# Editing a minibinder against a LuxR family transcriptional regulator

Target, a LuxR family transcriptional regulator: MRVVIAEDQVLLRDGLVRLVEGAGHRVVAAVGDARQLVAAVNAGRPDLVLTDVRMPPDNTDDGARAALLLRQRVPGLAVVVLTQGVDAPTAARLADGRADAFGYLLKDRVLDTDTFVAQLEAVAAGGTVIDDAVGDGVRREDHRLDALTEREREVLGRLASGRSNPGIAADLVISRRTVDAHLRSIFAKLAFDVGEDDNQRVLAVLRWLAGASGPGP

Starting minibinder: SREERIRDVVERLRKFIPDEEILEKIAAIQRRDRLFFNGAAKLAGYLEKGDRSGPAYVQYVMIIMKARSQ

Folding the sequences together gives this model.
Amino acid sequence: MRVVIAEDQVLLRDGLVRLVEGAGHRVVAAVGDARQLVAAVNAGRPDLVLTDVRMPPDNTDDGARAALLLRQRVPGLAVVVLTQGVDAPTAARLADGRADAFGYLLKDRVLDTDTFVAQLEAVAAGGTVIDDAVGDGVRREDHRLDALTEREREVLGRLASGRSNPGIAADLVISRRTVDAHLRSIFAKLAFDVGEDDNQRVLAVLRWLAGASGPGP
Amino acid sequence: SREERIRDVVERLRKFIPDEEILEKIAAIQRRDRLFFNGAAKLAGYLEKGDRSGPAYVQYVMIIMKARSQ
């Protein structure tokens, strides 16, 4: 596969290039900032982008924002985002309601080079790979997706795709009140912590993504 | 024991990284981070074999950078 790498630390960037090319892939560009990342994708038309979430000196999230933009604009582009810390809301936002061709990995995952390369390959093939640290809390409850009815799975799948409650109602030809009832039932069956509805939505999306990924960690 | 395995990895690395300050930091991180422990053990194996592949290079860079950031 053809890969673009965005990493601001020069030695690590060189190491990632060597790792990816040693595995039989081609690094078409390796860049140090988000502007260069977008330019390299436009020029190189890669199969996969590997980017850090944050790029110093400003501790901005320019890498994450660029990755989201590229996912929205370039159909079929696989994106893997490296993060220093697990953040379920950030993972859900970067996935942008789509499970396919998306990876969200701890940067330290690179220490396990064989697994890391396999995860890049899985994402490039259209898979979803969310780091164990994000998935461990969600995976403990994976069998609870089996408790959902077929209709509830349809609702949750639409929610995970970024559909609003009115959008789900229109897609499934049911009332908004019926969508709300399904969501309440879904959240009760998934045994989410009683809190804000937004938190339950984010957790439900992450549970769906973890259940849909196939290979897992 | 786990502590014995950590010390073994440090002794193997000492042959290639003769910097006691870095080795102590590697030992400390291994105690609290299983992924780092496994990475440090893999690095020791790469260095002993004279392996200069991409995995060996990136392993060295990641281990040293993390140790120096302490």
């Amino acid at each position: 596969m053809r890969v673009v790498i965005a990493e601001d630390q020069v030695l690590l960037r060189d190491g990632l290039v060597r790792l990816v090319e040693g595995a039989g892939h081609r690094v078409v560009a390796a860049v140090g900032d988000a502007r260069q990342l977008v330019a390299a994708v436009n020029a190189g038309r890669p199969d996969l982008v590997l980017t850090d979430v944050r790029m110093p000196p400003d501790n901005t999230d320019d890498g994450a924002r660029a990755a989201l933009l590229l996912r929205q604009r370039v159909p079929g582009l696989a994106v893997v985002v490296l993060t220093q810390g697990v953040d379920a809301p950030t993972a859900a936002r970067l996935a942008d309601g789509r499970a396919d061709a998306f990876g969200y990995l701890l940067k330290d995952r690179v220490l396990d080079t064989d697994t890391f390369v396999a995860q890049l390959e899985a994402v490039a093939a259209g898979g979803t790979v969310i780091d164990d640290a994000v998935g461990d809390g969600v995976r403990r409850e994976d069998h609870r997706l089996d408790a959902l009815t077929e209709r509830e799975r349809e609702v949750l799948g639409r929610l995970a795709s970024g559909r609003s409650n009115p959008g789900i109602a229109a897609d499934l030809v049911i009332s908004r009140r019926t969508v709300d009832a399904h969501l309440r039932s879904i959240f009760a069956k998934l045994a989410f912590d009683v809190g804000e509805d937004d938190n339950q939505r984010v957790l439900a999306v992450l549970r769906w993504l973890a259940g849909a990924s196939g290979p897992g960690p | 024991s786990r502590e014995e395995r950590i010390r073994d990895v440090v002794e193997r690395l000492r042959k290639f990284i003769p910097d006691e300050e870095i080795l102590e930091k590697i030992a400390a991180i291994q105690r609290r981070d299983r992924l780092f422990f496994n990475g440090a053990a893999k690095l020791a194996g790469y260095l002993e074999k004279g392996d200069r592949s991409g995995p060996a290079y990136v392993q060295y860079v990641m281990i040293i950078m993390k140790a120096r950031s302490q």

Every structure and outcome here is a computed prediction, and none rests on a binding measurement.

## Round 1: M65Q

M65Q changes Met65 in binder helix 4, which rests against target Gln9 and Leu12. Predicted effect on binding: essentially none. The starting design remains the parent sequence.

Gln65 only grazes target Gln9, Leu11 and Leu12, and binder Val58 loses contact with target Val110. Since a polar amide does about as well, the methionine's packing probably contributes little.

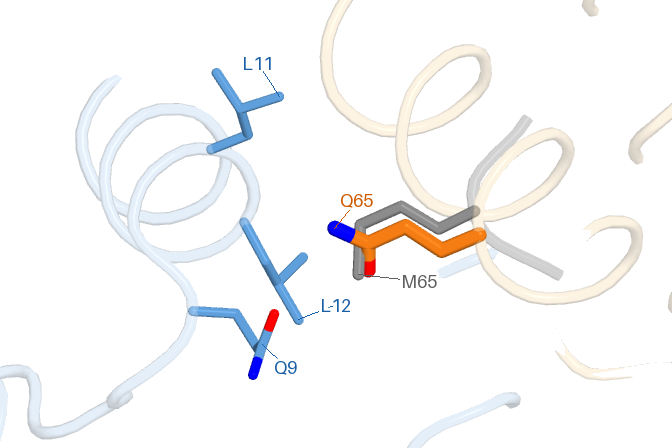
M65Q beside target Gln9, Leu11 and Leu12, with the old side chain in gray, the new one in orange and target residues in blue. The close-ups each come from a single predicted structure, whose polar contacts are dashed; the description keeps to bonds found in a majority of the models.

## Round 2: L35M/Y57S

Leu35 in binder helix 3 lies against target Asp108 and Leu111, while Tyr57 in binder helix 4 covers target Asp14, Gly15 and Arg18. For binding to the target, L35M/Y57S is predicted to be detrimental, and both edits are dropped.

The variant cannot be placed reliably on the target, so its contacts are unknown. Serine removes a broad ring and methionine adds flexibility, and either could account for the loss.

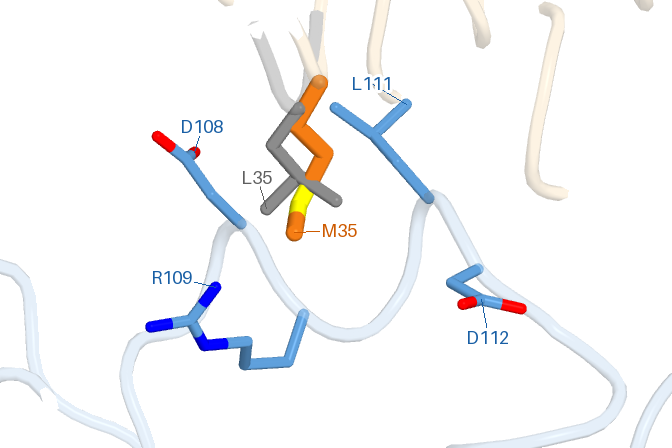
L35M with target Asp108, Arg109, Leu111 and Asp112.

## Round 3: V58I

V58I adds one carbon to Val58 in binder helix 4, which touches target Gly15 and Val110. With this edit, predicted binding goes up, and Ile58 enters the parent sequence.

Isoleucine keeps those contacts and also reaches target Leu12, Leu16 and Leu19. Target Gly15 has no side chain, which leaves room among these hydrophobic neighbors, and the larger residue probably fills that space more completely.

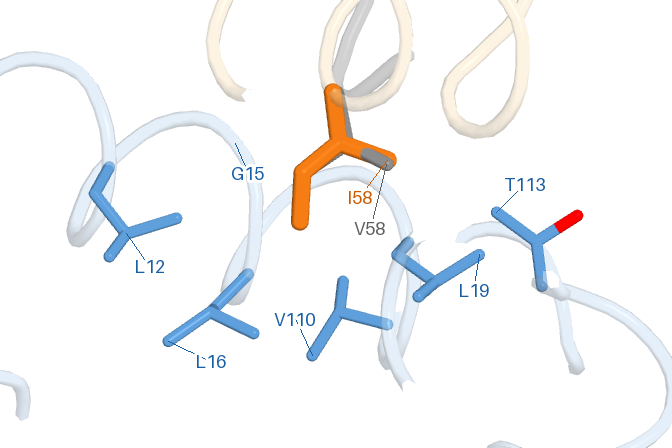
V58I among target Leu12, Gly15, Leu16, Leu19, Val110 and Thr113.

## Round 4: L35F/I58K

Binder Leu35 now touches target Asp108, Arg109 and Leu111, and binder Ile58 occupies the hydrophobic patch around target Gly15. If L35F/I58K is built into this binder, the target is expected to find it a far looser partner. The parent sequence stands.

No dependable bound structure emerges. Burying a charged lysine among leucines is a likely cost, although the bulkier phenylalanine may also fit poorly, and the pair does not separate these effects.

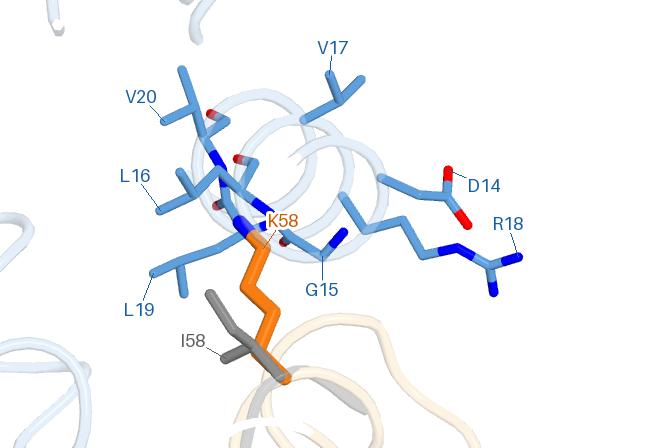
I58K laid onto the parent sequence's pose, beside target residues Asp14 through Val20.

## Round 5: Y57L

Binder Tyr57 lies across target Asp14, Gly15 and Arg18, here with a hydrogen bond to the aspartate. Against the parent sequence, the Y57L variant loses on predicted affinity and is set aside.

Leu57 touches the same residues plus target Leu11 but lacks the hydrogen bond. Elsewhere, binder Arg52 gains a backbone hydrogen bond with target Arg18, and binder Met65 leaves target Gln9. The loss may reflect either the missing hydroxyl or the missing flat ring.

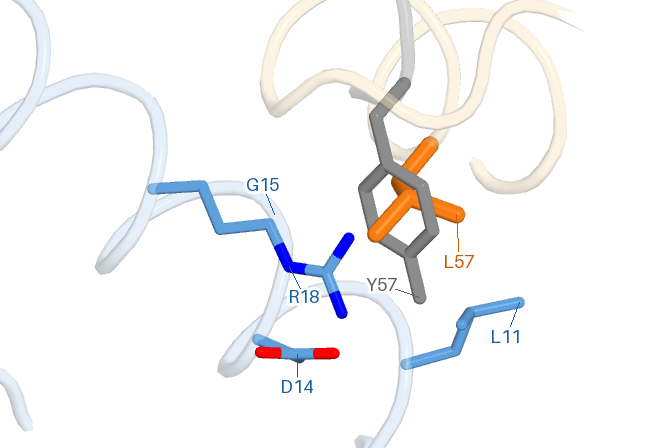
Y57L with target Leu11, Asp14, Gly15 and Arg18.

## Round 6: Q59L

Gln59 in binder helix 4 leans on target Leu111 and forms a hydrogen bond to its backbone. Predicted effect of Q59L on binding: favorable. Leu59 joins Ile58 in the parent sequence.

Leucine gives up the hydrogen bond, stays against target Leu111 and adds contact with target Thr113. Nonpolar packing seems to be worth more here, perhaps because an amide must shed water to make its hydrogen bond and gains little overall.

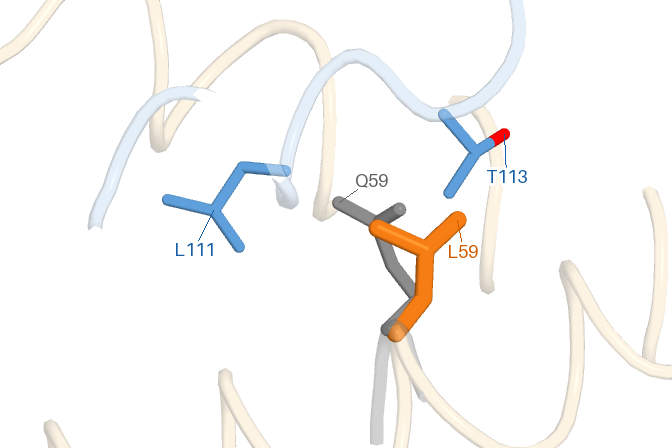
Q59L next to target Leu111 and Thr113.

## Round 7: R34P

Arg34, at the start of binder helix 3, has no lasting contact with the target. R34P is modelled as neutral for binding and is not carried forward.

Pro34 makes no consistent contact either. Proline usually disrupts the middle of a helix but is often accepted in the first turn, which may explain the tolerance.

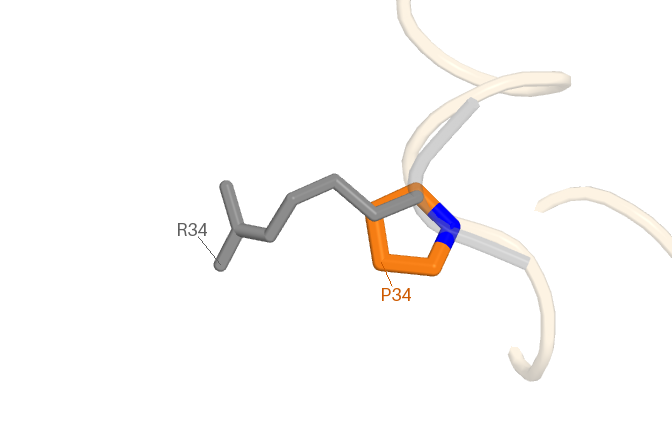
R34P, with no target residue near enough to be drawn.

## Round 8: L35I/F36L

In binder helix 3, Leu35 meets target Asp108, Arg109 and Leu111, and its neighbor Phe36 also meets target Leu111. With L35I/F36L, computed binding goes down sharply, so neither edit is kept.

Both new residues touch target Leu111, but Ile35 no longer reaches target Asp108 or Arg109. Isoleucine branches closer to the backbone and may be the wrong shape for this surface. Removing the ring of binder Phe36 could also contribute.

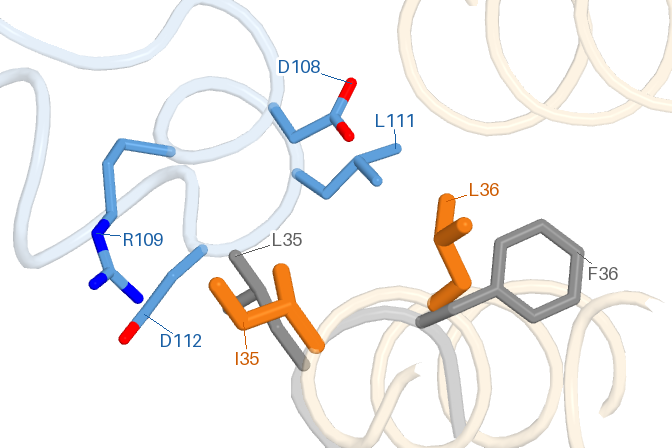
L35I/F36L with target Asp108, Arg109, Leu111 and Asp112.

## Round 9: K66E

Lys66 in binder helix 4 forms a salt bridge with target Asp108. With K66E in place, the target is predicted to find the binder a much looser partner. The parent sequence keeps its lysine.

Glu66 finds no stable contact. The reversal removes the salt bridge and probably adds repulsion from target Asp108, which already has the negative charge of binder Asp33 nearby.

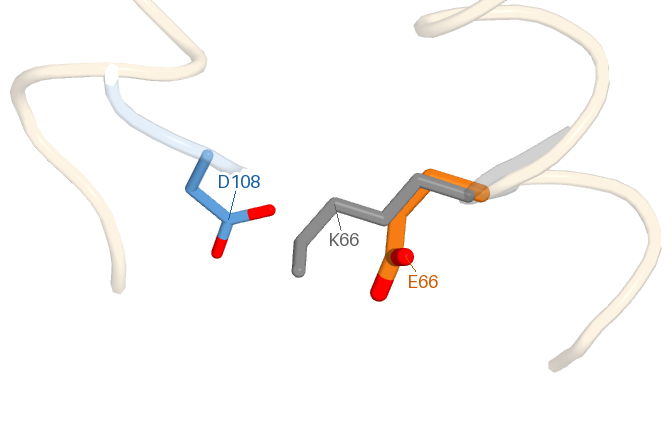
K66E and target Asp108.

## Round 10: L35N

L35N puts a polar side chain of similar size where binder Leu35 rests on target Asp108, Arg109 and Leu111. Against the parent sequence, the variant loses heavily on predicted affinity and is discarded.

Asn35 merely brushes those residues and target Asp112. This single edit shows that the position matters in its own right, probably because leucine covers target Leu111 and the nonpolar parts of its charged neighbors in a way that an amide cannot.

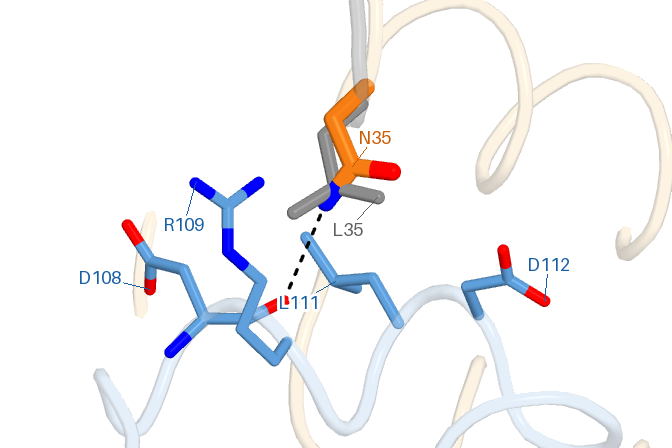
L35N beside target Asp108, Arg109, Leu111 and Asp112.

## Round 11: G54Q

Gly54 in binder helix 4 makes only glancing contact with target Arg18 and Leu19. Predicted effect of G54Q on binding: strongly unfavorable. Glycine stays.

The variant has no reliable bound arrangement, so contacts cannot explain the result. One possibility is that the two proteins approach too closely here to admit a glutamine. Another is that the binder's backbone needs the conformational freedom of glycine.

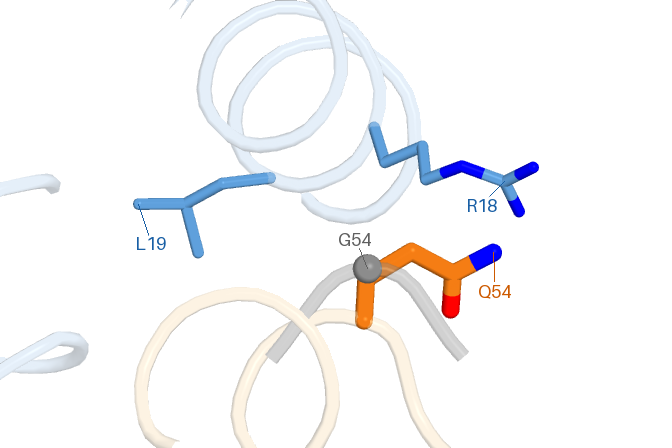
G54Q with target Arg18 and Leu19.

## Round 12: Y57D

Y57D places a short acidic side chain where binder Tyr57 spans target Asp14, Gly15 and Arg18. For binding to the target, the edit is computed to be highly detrimental, and the parent sequence is unchanged.

Asp57 touches target Arg18 and forms a salt bridge with it, but loses target Asp14 and Gly15. Binder Arg52 gains a backbone hydrogen bond with target Arg18, and binder Val61 gains contact with target Leu12. These additions apparently cannot replace the ring's coverage, and repulsion from target Asp14 may add to the cost.

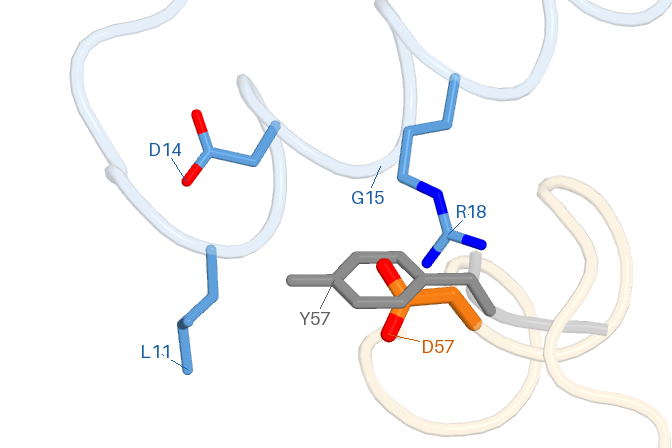
Y57D near target Leu11, Asp14, Gly15 and Arg18.

## Round 13: K42S/Y46T

In binder helix 3, Lys42 forms a salt bridge with target Asp114, while Tyr46 has no persistent target contact. With K42S/Y46T, predicted binding falls steeply, and the pair is rejected.

Neither new residue holds a contact with the target. Binder Phe36 also loses target Leu111, while binder Met62 picks up target Lys107. The broken salt bridge is a plausible cause, but serine and threonine could also weaken helix 3, so neither edit can be singled out.

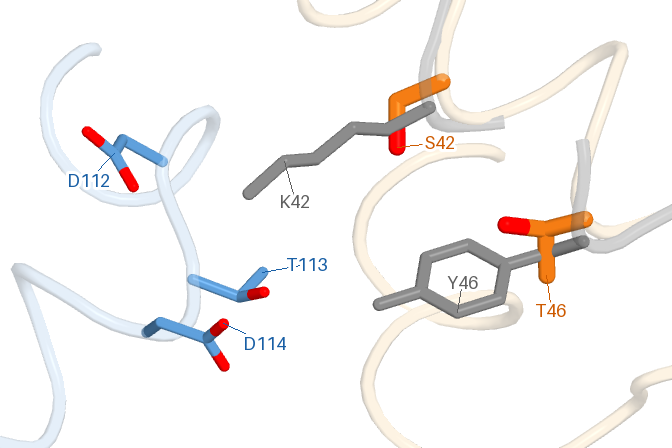
K42S/Y46T with target Asp112, Thr113 and Asp114.

## Round 14: R2L/M65Q

Arg2 in binder helix 1 has no regular target contact, and binder Met65 now only skims target Gln9. If R2L/M65Q is introduced, the target is expected to find the binder a tighter partner. Both edits enter the parent sequence.

Leu2 likewise makes no regular contact, and Gln65 lightly touches target Gln9 and Leu12, so the contacts do not explain the gain. M65Q alone is neutral in round 1, but that is a different background and R2L is not tested alone, so the credit stays with the pair.

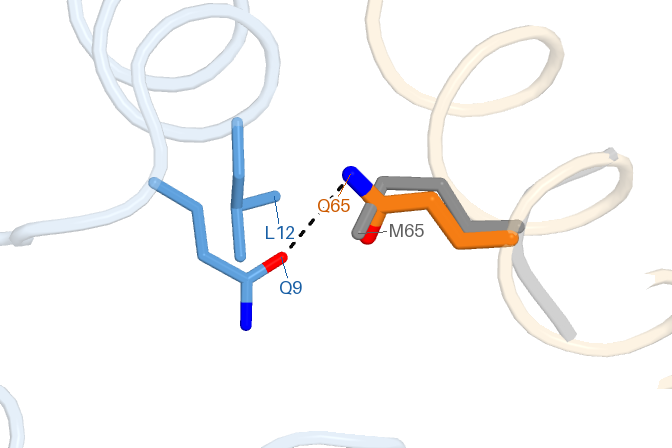
M65Q beside target Gln9 and Leu12.

## Round 15: Y57F

Y57F removes the hydroxyl from binder Tyr57, which covers target Asp14, Gly15 and Arg18 and hydrogen-bonds to the aspartate. Against the parent sequence, the variant ties on predicted affinity, and tyrosine is retained.

Phe57 preserves the packing without the hydrogen bond. Taken with the losses for leucine and aspartate, and for the pair containing serine, this suggests that the aromatic ring over target Gly15 matters more than the hydroxyl.

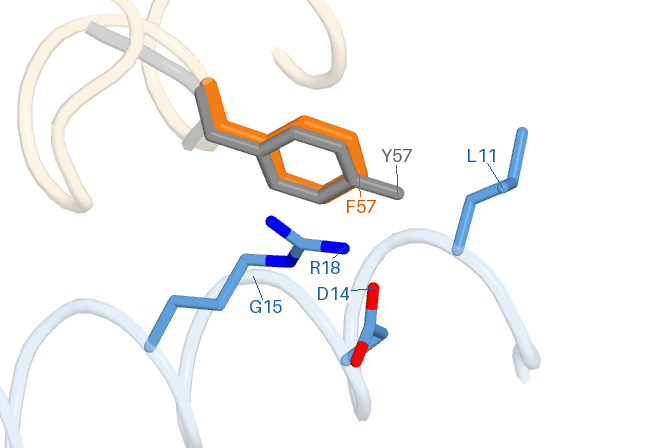
Y57F with target Leu11, Asp14, Gly15 and Arg18.

## Round 16: L59M

Binder Leu59 sits against target Leu111 and Thr113. Predicted effect of L59M on binding: unfavorable. Leucine remains in the parent sequence.

Met59 keeps target Thr113 but loses target Leu111, which binder Ile63 now touches. Binder Ile58 also slips away from target Leu19. Since leucine outperforms both methionine and glutamine, its compact branched shape probably matters as well as its hydrophobicity.

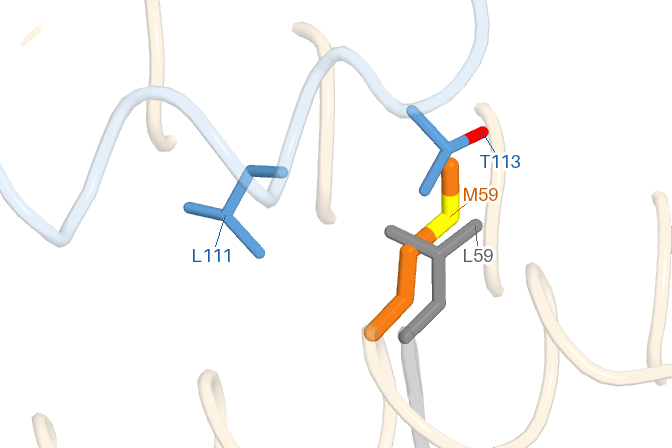
L59M next to target Leu111 and Thr113.

## What this target wants from a binder

The best design carries R2L/V58I/Q59L/M65Q. It is predicted to bind far better than the starting design, and its interface is modelled with confidence.

Final sequence: SLEERIRDVVERLRKFIPDEEILEKIAAIQRRDRLFFNGAAKLAGYLEKGDRSGPAYILYVMIIQKARSQ

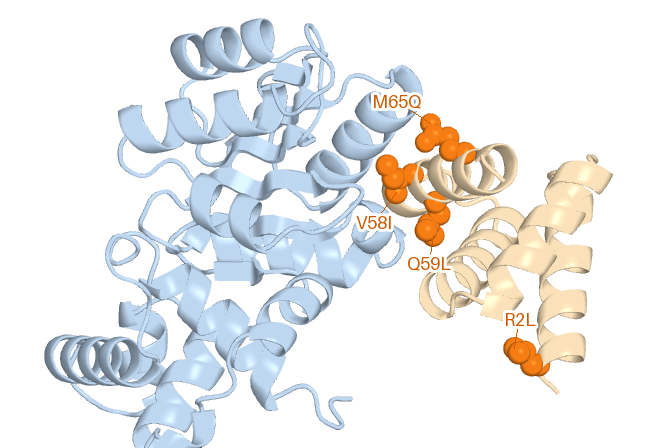
The final complex, with the target in pale blue, the binder in pale orange and the side chains changed by R2L/V58I/Q59L/M65Q as orange spheres.

The predictions favor a closely fitted hydrophobic face on binder helix 4. Isoleucine at 58 fills the patch formed by target Leu12, Gly15, Leu16, Leu19 and Val110, and leucine at 59 spans target Leu111 and Thr113. Binder position 57 does best with an aromatic ring, either tyrosine or phenylalanine. Binder Pro55, Val61 and Met62 complete this face, though no edit tests them. From binder helix 3, Leu35 covers the surface around target Leu111, and no variant that replaces it fares as well.

Around this core, the predictions favor positive charges facing target acids: binder Lys66 with target Asp108 and, less certainly, binder Lys42 with target Asp114. Binder positions 34 and 65 tolerate the replacements tried.

In the binder, the predictions argue against acids at 57 or 66, asparagine at 35, leucine at 57, methionine at 59 and glutamine in place of Gly54. A charge at 58 is probably also best avoided, although that evidence comes from a paired edit. Within the core, they favor well-shaped nonpolar packing over a hydrogen bond or salt bridge made at its expense.